The target is a STAS domain-containing protein from Mycobacteriaceae, and the binder is a 64-residue minibinder. All structures and changes in binding described here are predictions, not measurements.

Target sequence: MHVTSPTAPMTAGRGHTASFATRWLPQSAAVITVHGELDAASAPAFATYAMRHTFHTRRLVIDLTGVEFFGTAGLAALEDLDGRCSAKSVAWGLTSCPAVDRLLRLSTATLPVYPTVSKALTELDAKAARSLQLVPQPR

Starting binder: SDELVRDLKEYIDLQRKYYLKRIENSKNPEEVDKLLEEFIEAVRRLIRDLMRKIEREERKRRRR

Structure prediction before any mutation:
């Protein structure tokens, strides 16, 4: 009997025409890269996939630069993720693309957008350090 | 505001093209109905958000 690991780490996922891949990084960080289309068929799977990371990391970057279509269902998934990250004190942000930028300009949503994954990780590092301070520090 | 209307028109056209392709590739009438509802809901949200943004801009002009 050959059995795959029942608790394999989150490294990949799919939702219809979208694919998700996670790069786990040191110091409680992760980058989720998305390719394909985020519409009503794929966005719920993306949301479920991304939200699981809030139990395992303090910094989360969503790399949307490879997204080919971004619908309002995708925006709703990001809004849900934003709420989850706020509730779990996870510092997060995203990198964008023309499809995502266009919808963000049309929406009332305010989401943390960074120009690159590298810049996001650097700036989220400072946010994550501050969020770990539960008591004022003598300094 | 004129830039937002242009962005809306462009985005709706992209949405239309995407959903038309999905419908062309579907052979299932139930899936076609679902795709049409998704498109309609997407447009409704965009119009609602645009109306909110226009109202915010009008309030900023009337402040003072």
């Amino acid at each position: 009997m050959h059995v795959t690991s029942p608790t394999a780490p989150m490294t990949a996922g799919r939702g219809h025409t979208a694919s998700f891949a996670t790069r786990w990084l040191p110091q409680s960080a992760a980058v989720i890269t998305v390719h394909g289309e985020l519409d009503a068929a794929s966005a719920p799977a993306f949301a479920t996939y991304a939200m699981r990371h809030t139990f395992h990391t303090r910094r989360l970057v969503i790399d949307l630069t490879g997204v080919e279509f971004f619908g309002t269902a995708g925006l709703a998934a990001l809004e849900d993720l934003d709420g989850r990250c706020s509730a779990k004190s996870v510092a997060w942000g995203l990198t964008s693309c023309p499809a995502v930028d266009r919808l963000l300009r049309l929406s009332t949503a305010t989401l943390p957008v960074y120009p690159t994954v590298s810049k996001a990780l650097t700036e989220l590092d400072a946010k994550a350090a501050r969020s770990l301070q539960l008591v004022p520090q003598p300094r | 505001s004129d830039e937002l209307v242009r962005d809306l028109k462009e985005y709706i056209d992209l949405q239309r093209k995407y959903y038309l392709k999905r419908i062309e590739n579907s052979k299932n009438p139930e899936e076609v109905d679902k795709l049409l509802e998704e498109f309609i809901e997407a447009v409704r949200r965009l119009i609602r958000d645009l109306m909110r943004k226009i109202e915010r801009e009008e309030r900023k002009r009337r402040r003072r």

The binder lays two helices against the target. On helix 1, Asp7, Glu10 and Arg22 form salt bridges with target Arg105, Arg102 and Asp39, respectively. Tyr11 rests on target Arg102, Leu103 and Leu106 and hydrogen-bonds to the Phe70 backbone. Helix 2 runs from target Ala40 past Thr72 to the Ser107–Thr108 loop. This design is the first lead, and each mutant is made from the current lead and compared with it.

## Mutant 1: Tyr18Asp + Glu38Val

Binder Tyr18 lies against target Glu37, Asp39 and Phe69, hydrogen-bonding to Asp39, while Glu38 touches target Ala40. Is this mutant predicted to bind more tightly or more loosely?

Result: Far more loosely, with no reliable pose. Replacing a ring with a carboxylate beside acidic target residues is plausibly costly, but either edit could be responsible.

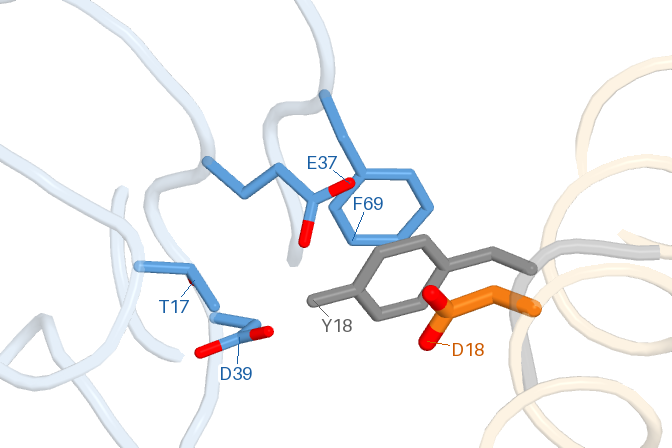
Tyr18Asp near target Glu37, Asp39 and Phe69, with the old side chain gray, the new one orange and target residues blue. Only one of the repeated predictions is pictured each time, with dashes for its possible hydrogen bonds; the text goes by what most predictions agree on, which may be fewer bonds.

## Mutant 2: Lys53Trp

Binder Lys53 touches target Leu106 and hydrogen-bonds to the Ser107 backbone. Does Lys53Trp leave predicted binding unchanged?

Result: No, it falls sharply, and the binder cannot be placed with confidence. A rigid indole may be a poor substitute for a flexible chain that reaches the target backbone.

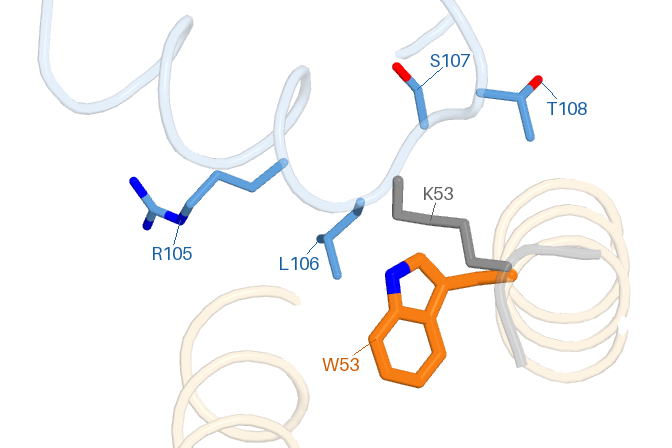
Lys53Trp, laid onto the earlier design's pose, near target Arg105, Leu106, Ser107 and Thr108.

## Mutant 3: Glu38Met

Binder Glu38 rests on target Ala40. How does methionine here affect recognition of the target?

Result: Predicted recognition suffers, and the pose is uncertain. The position may prefer a polar or acidic group, though the alanine contact does not explain why.

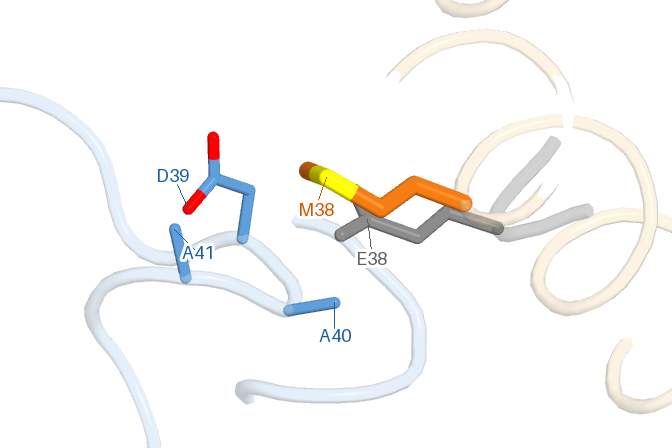
Glu38Met beside target Asp39, Ala40 and Ala41.

## Mutant 4: Arg22Lys

Binder Arg22 forms a salt bridge with target Asp39. Does lysine make a tighter or a looser binder?

Result: Tighter, by prediction, and this becomes the current lead. Lys22 pairs with target Glu37 instead. The positive charge is preserved, and the shorter side chain may sit more comfortably against this acidic loop.

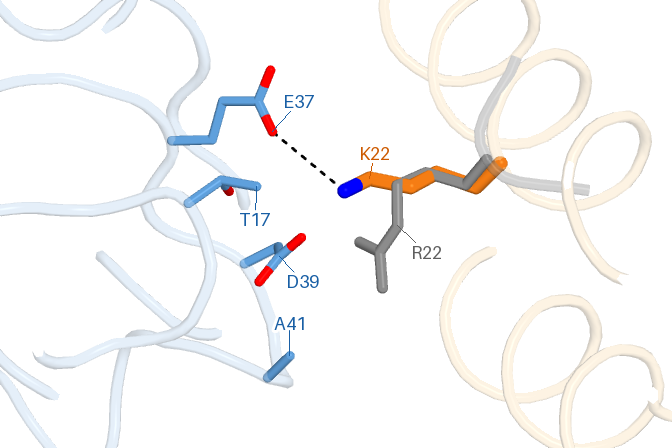
Arg22Lys with target Thr17, Glu37, Asp39 and Ala41.

## Mutant 5: Leu46Glu

In the current lead, binder Leu46 sits against target Leu106. Does Leu46Glu leave binding unchanged?

Result: No, computed binding goes down. Glu46 touches target Leu103 instead, and binder Tyr11 trades its hydrogen bond to the Phe70 backbone for one to target Thr72. Placing a charge among leucines probably costs hydration without supplying a charged partner.

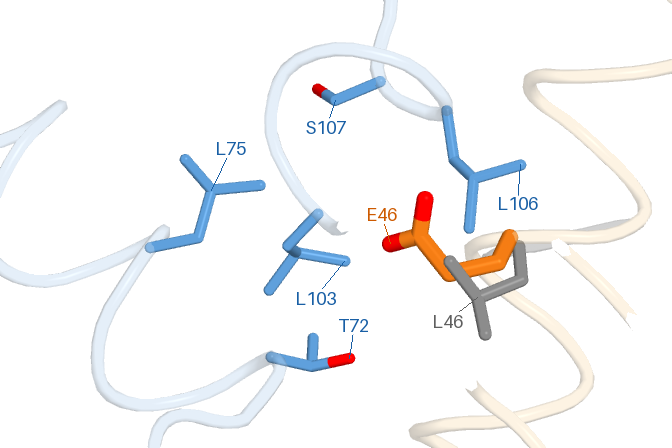
Leu46Glu among target Thr72, Leu75, Leu103 and Leu106.

## Mutant 6: Gln15Asn

Binder Gln15 leans on target Phe69. What does shortening it to asparagine do to recognition?

Result: Predicted recognition improves, and Gln15Asn joins Arg22Lys in the current lead. Asn15 still touches Phe69, while binder Glu38 gains a hydrogen bond to the target Ala40 backbone, despite nearing Asp39. The smaller amide may let the binder settle differently.

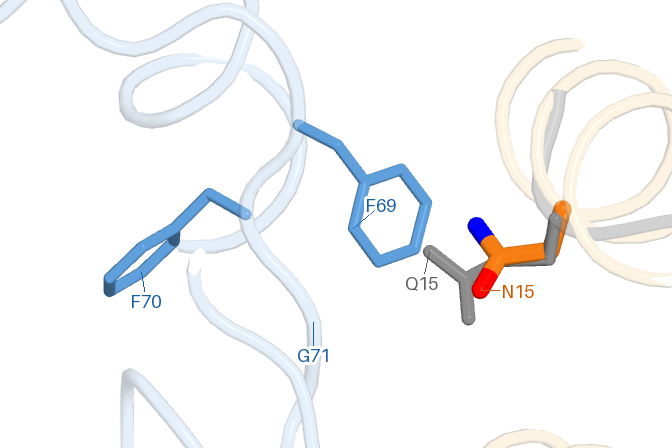
Gln15Asn beside target Phe69, Phe70 and Gly71.

## Mutant 7: Arg45Glu + Asp49Ile

Binder Arg45 touches target Thr72 and Leu75 and pairs with Glu79. Binder Asp49 contacts target Ser107 and Thr108, hydrogen-bonding to the latter's backbone. Is the double mutant expected to bind more tightly or more loosely?

Result: More tightly, so both edits enter the current lead. Glu45 keeps the Thr72 contact, and Ile49 lies against Thr72 and Ser107. Binder Glu10 and Glu31 gain salt bridges with target Arg102 and Arg14, while Asn15 leaves Phe69. Nonpolar packing and the added ion pairs may outweigh the lost polar bonds, but neither edit can be credited alone.

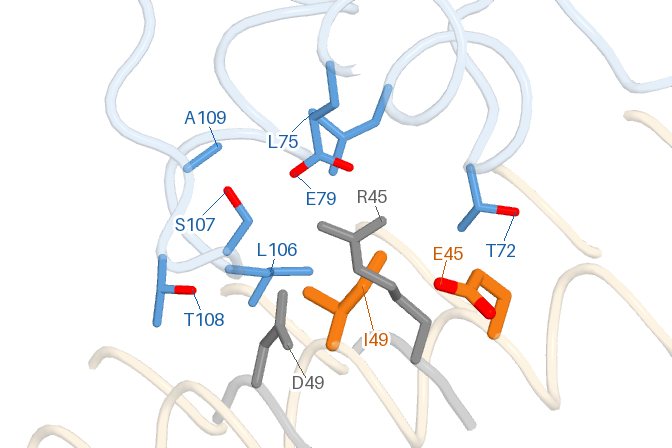
Arg45Glu + Asp49Ile near target Thr72, Leu75, Glu79, Ser107 and Thr108.

## Mutant 8: Leu8Trp + Tyr11Trp

Binder Leu8 and Tyr11 both touch target Leu106, and Tyr11 also meets Leu103 and the Phe70 backbone. Do the tryptophans leave binding unchanged?

Result: No, modelled binding drops steeply. Trp8 only grazes Leu106. Trp11 contacts target Thr72, Arg102, Leu103 and Leu106 but lacks the backbone hydrogen bond. Binder Lys22 and Glu31 also lose their salt bridges, suggesting that the added bulk shifts the whole binder.

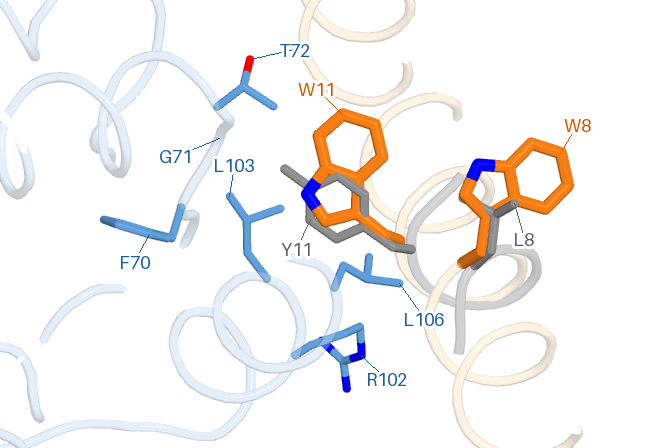
Leu8Trp + Tyr11Trp with target Phe70, Thr72, Arg102, Leu103 and Leu106.

## Mutant 9: Ile49Leu + Leu50Lys

Binder Ile49 contacts target Thr72 and Ser107, while Leu50 just brushes target Leu106. How does this pair affect recognition?

Result: Predicted recognition suffers badly. Leu49 exchanges Thr72 for target Leu75, Lys50 finds no stable partner, and binder Glu10 loses its bridge to target Arg102. A charge at the hydrophobic patch's edge could be the problem, as could the altered branching at 49.

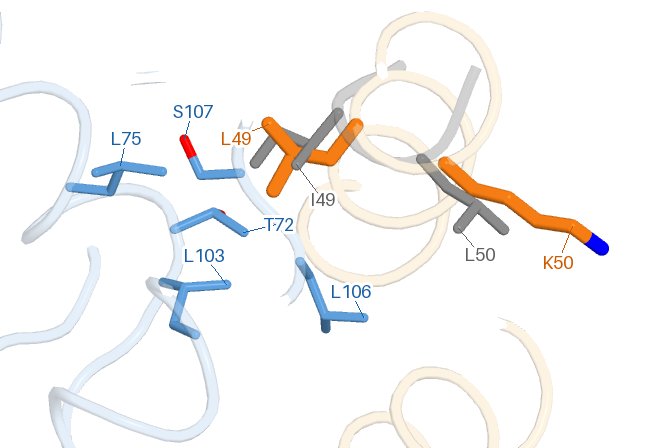
Ile49Leu + Leu50Lys near target Thr72, Leu75, Leu106 and Ser107.

## Mutant 10: Lys53Tyr + Arg56Leu

Binder Lys53 now hydrogen-bonds to the target Arg105 backbone and touches Leu106 and Thr108. Binder Arg56 also rests on Thr108. Is the mutant a tighter or a looser binder?

Result: Looser, in the prediction. Neither new residue holds a lasting target contact, so this end of helix 2 appears to lose its grip. That echoes Lys53Trp, although Arg56Leu may contribute.

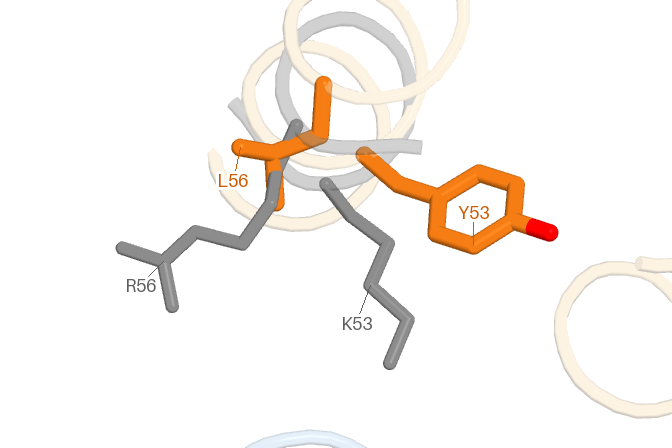
Lys53Tyr + Arg56Leu, with the old binder laid onto the new pose and no target residue close enough to draw.

## Mutant 11: Leu14Gln + Glu45Gly

Binder Leu14 lies against target Arg102, and Glu45 against target Thr72. Do these edits leave binding unchanged?

Result: No, predicted binding weakens. Gln14 hydrogen-bonds to Arg102, Gly45 hardly reaches Thr72, and binder Tyr11 switches from the target's Phe70 backbone to that of Thr72. The new bond may not repay the lost packing, and glycine can also destabilise a helix.

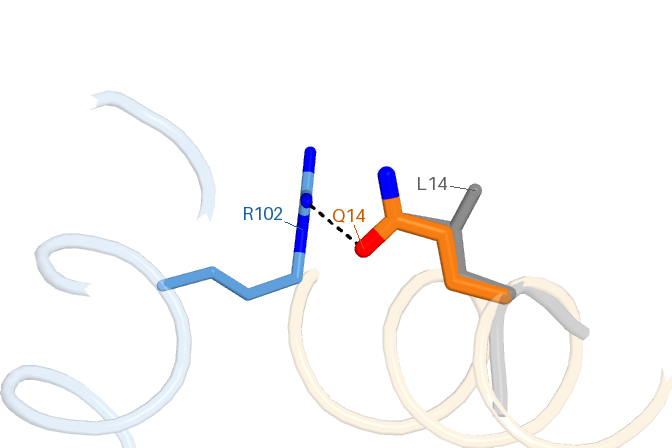
Leu14Gln beside target Arg102.

## Mutant 12: Asn25Glu

Binder Asn25 has no persistent contact with the target. What does a negative charge here do to recognition?

Result: Predicted recognition looks essentially the same, and the current lead stays. Glu25 also remains clear of the target, which probably explains the tolerance.

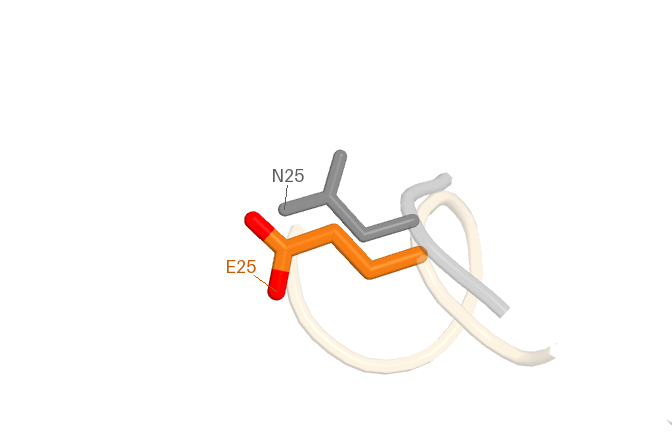
Asn25Glu, with no target residue near enough to show.

## Mutant 13: Tyr18His

Binder Tyr18 now hydrogen-bonds to target Glu37 and Asp39 and still touches Phe69. Does histidine tighten or loosen binding?

Result: Neither; computed affinity roughly matches the current lead, which is kept. His18 contacts Glu37 and Phe69 and hydrogen-bonds to Asp39. A smaller ring that can donate a hydrogen bond apparently does much the same job.

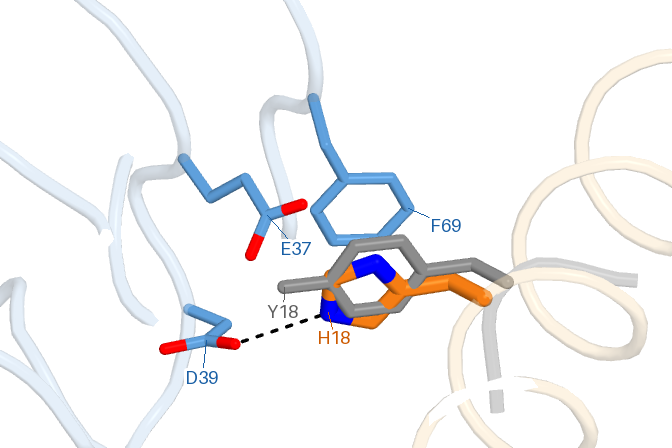
Tyr18His with target Glu37, Asp39 and Phe69.

## Mutant 14: Tyr18Lys + Lys53Asp

Binder Tyr18 engages the target's acidic loop and Phe69, while Lys53 holds the target Arg105 backbone, Leu106 and Thr108. Does this pair leave binding unchanged?

Result: No, predicted binding falls a long way. Lys18 forms salt bridges with target Glu37 and Asp39, but Asp53 makes only a hydrogen bond to Thr108, and binder Tyr11 loses its bond to target Phe70. The new ion pairs evidently cannot offset losing the ring, the lysine at 53, or both.

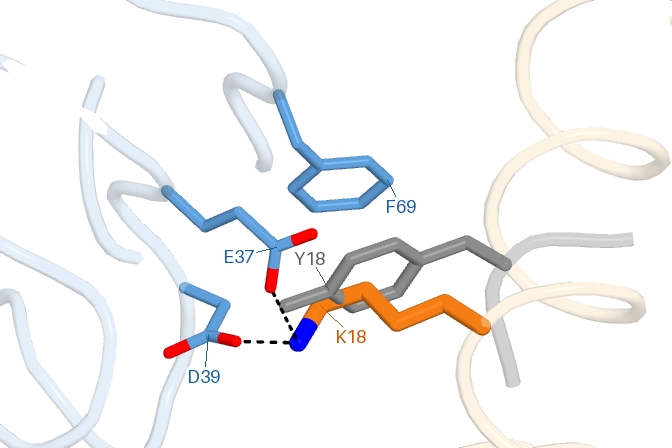
Tyr18Lys near target Glu37, Asp39 and Phe69.

## Mutant 15: Glu31Ala

Binder Glu31 forms a salt bridge with target Arg14. How does trimming it to alanine affect recognition?

Result: Predicted recognition is about the same, so the lead is unchanged. Ala31 has no regular target contact. The bridge probably adds little, as is common for ion pairs exposed to water.

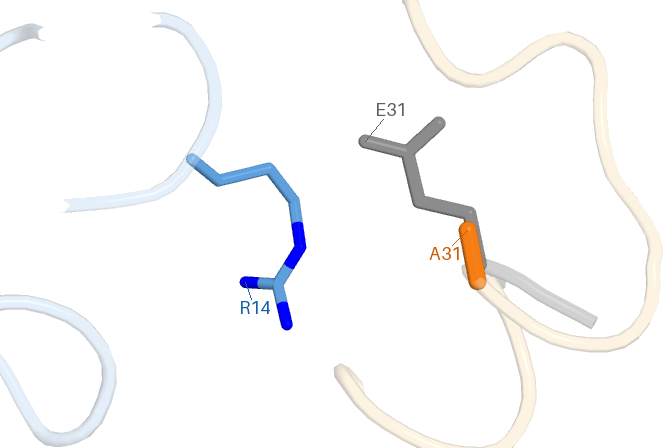
Glu31Ala near target Arg14.

## Mutant 16: Asp7Asn + Lys22Gln

Binder Asp7 pairs with target Arg105 and touches Leu106, while Lys22 pairs with target Glu37. Is the mutant with both charges removed tighter or looser?

Result: Neither; expected affinity is similar, and the current lead remains. Asn7 rests on Arg105, Gln22 skims target Arg14, and binder Glu10 loses its bridge to target Arg102. These bridges seem dispensable, so the earlier Arg22Lys gain may owe more to shedding arginine than to pairing with Glu37.

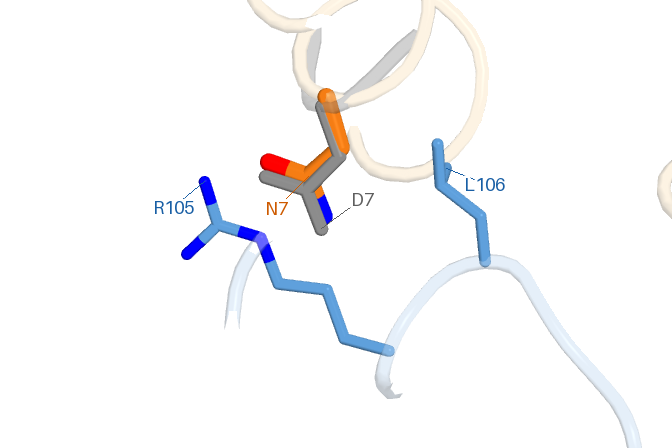
Asp7Asn beside target Arg105 and Leu106.

## Mutant 17: Leu8Met

Binder Leu8 sits on target Leu106. Does Leu8Met leave predicted binding unchanged?

Result: Yes, essentially, and the edit is not adopted. Met8 keeps the same contact, presumably because it is similarly sized and nonpolar.

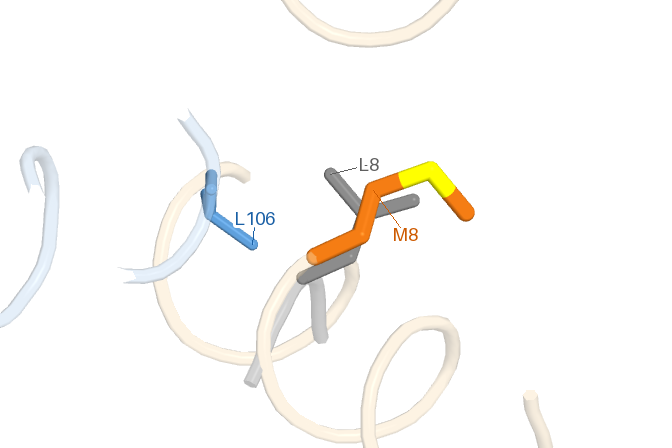
Leu8Met against target Leu106.

## Mutant 18: Arg56Thr

Binder Arg56 touches target Thr108. What effect does threonine have on recognition?

Result: Modelled recognition hardly changes, and the current lead stands. Thr56 still meets Thr108, suggesting that this contact needs neither length nor charge.

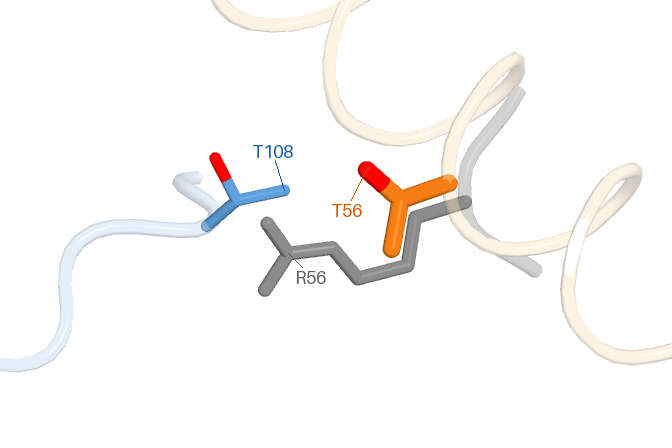
Arg56Thr beside target Thr108.

## The final design and the target's preferences

The best design is mutant 7, carrying Gln15Asn + Arg22Lys + Arg45Glu + Asp49Ile. It is predicted to bind far better than the start, with a confidently modelled interface.

Final binder: SDELVRDLKEYIDLNRKYYLKKIENSKNPEEVDKLLEEFIEAVRELIRILMRKIEREERKRRRR

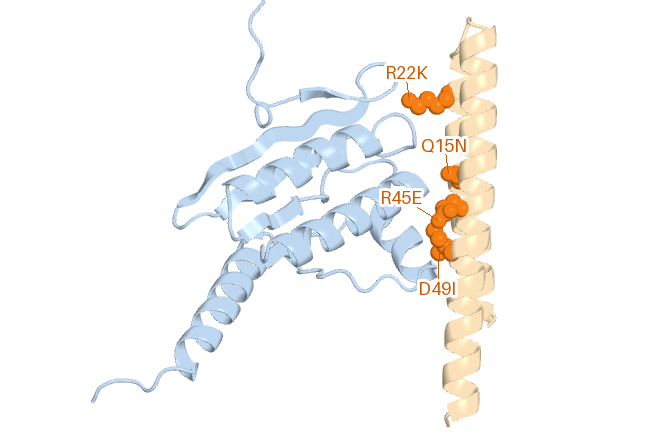
The final complex, with the target pale blue, the binder pale orange and side chains that differ from the start as orange spheres.

The predictions favor moderately sized nonpolar side chains around target Leu103 and Leu106: leucine or methionine at binder position 8, and leucine at 46 and probably 50. They also favor keeping binder Tyr11, bonded to the target Phe70 backbone, and Leu14 against target Arg102, although both were changed only in pairs.

Near target Glu37, Asp39 and Phe69, the preferred binder residues are a hydrogen-bonding ring at 18, asparagine at 15, lysine over arginine at 22, and glutamate at 38. Binder Glu45 and Ile49 together suit target Thr72 and Ser107, and Lys53 appears important for holding the Arg105–Thr108 stretch. Binder positions 25, 31 and 56 tolerate some change, as do 7 and 22 when neutralised together.

The predictions argue against charge in the leucine patch, paired tryptophans at 8 and 11, nonpolar residues at 38, and replacing Lys53 with an aromatic or an acid. Overall, they seem to reward close packing and backbone hydrogen bonds more than additional salt bridges.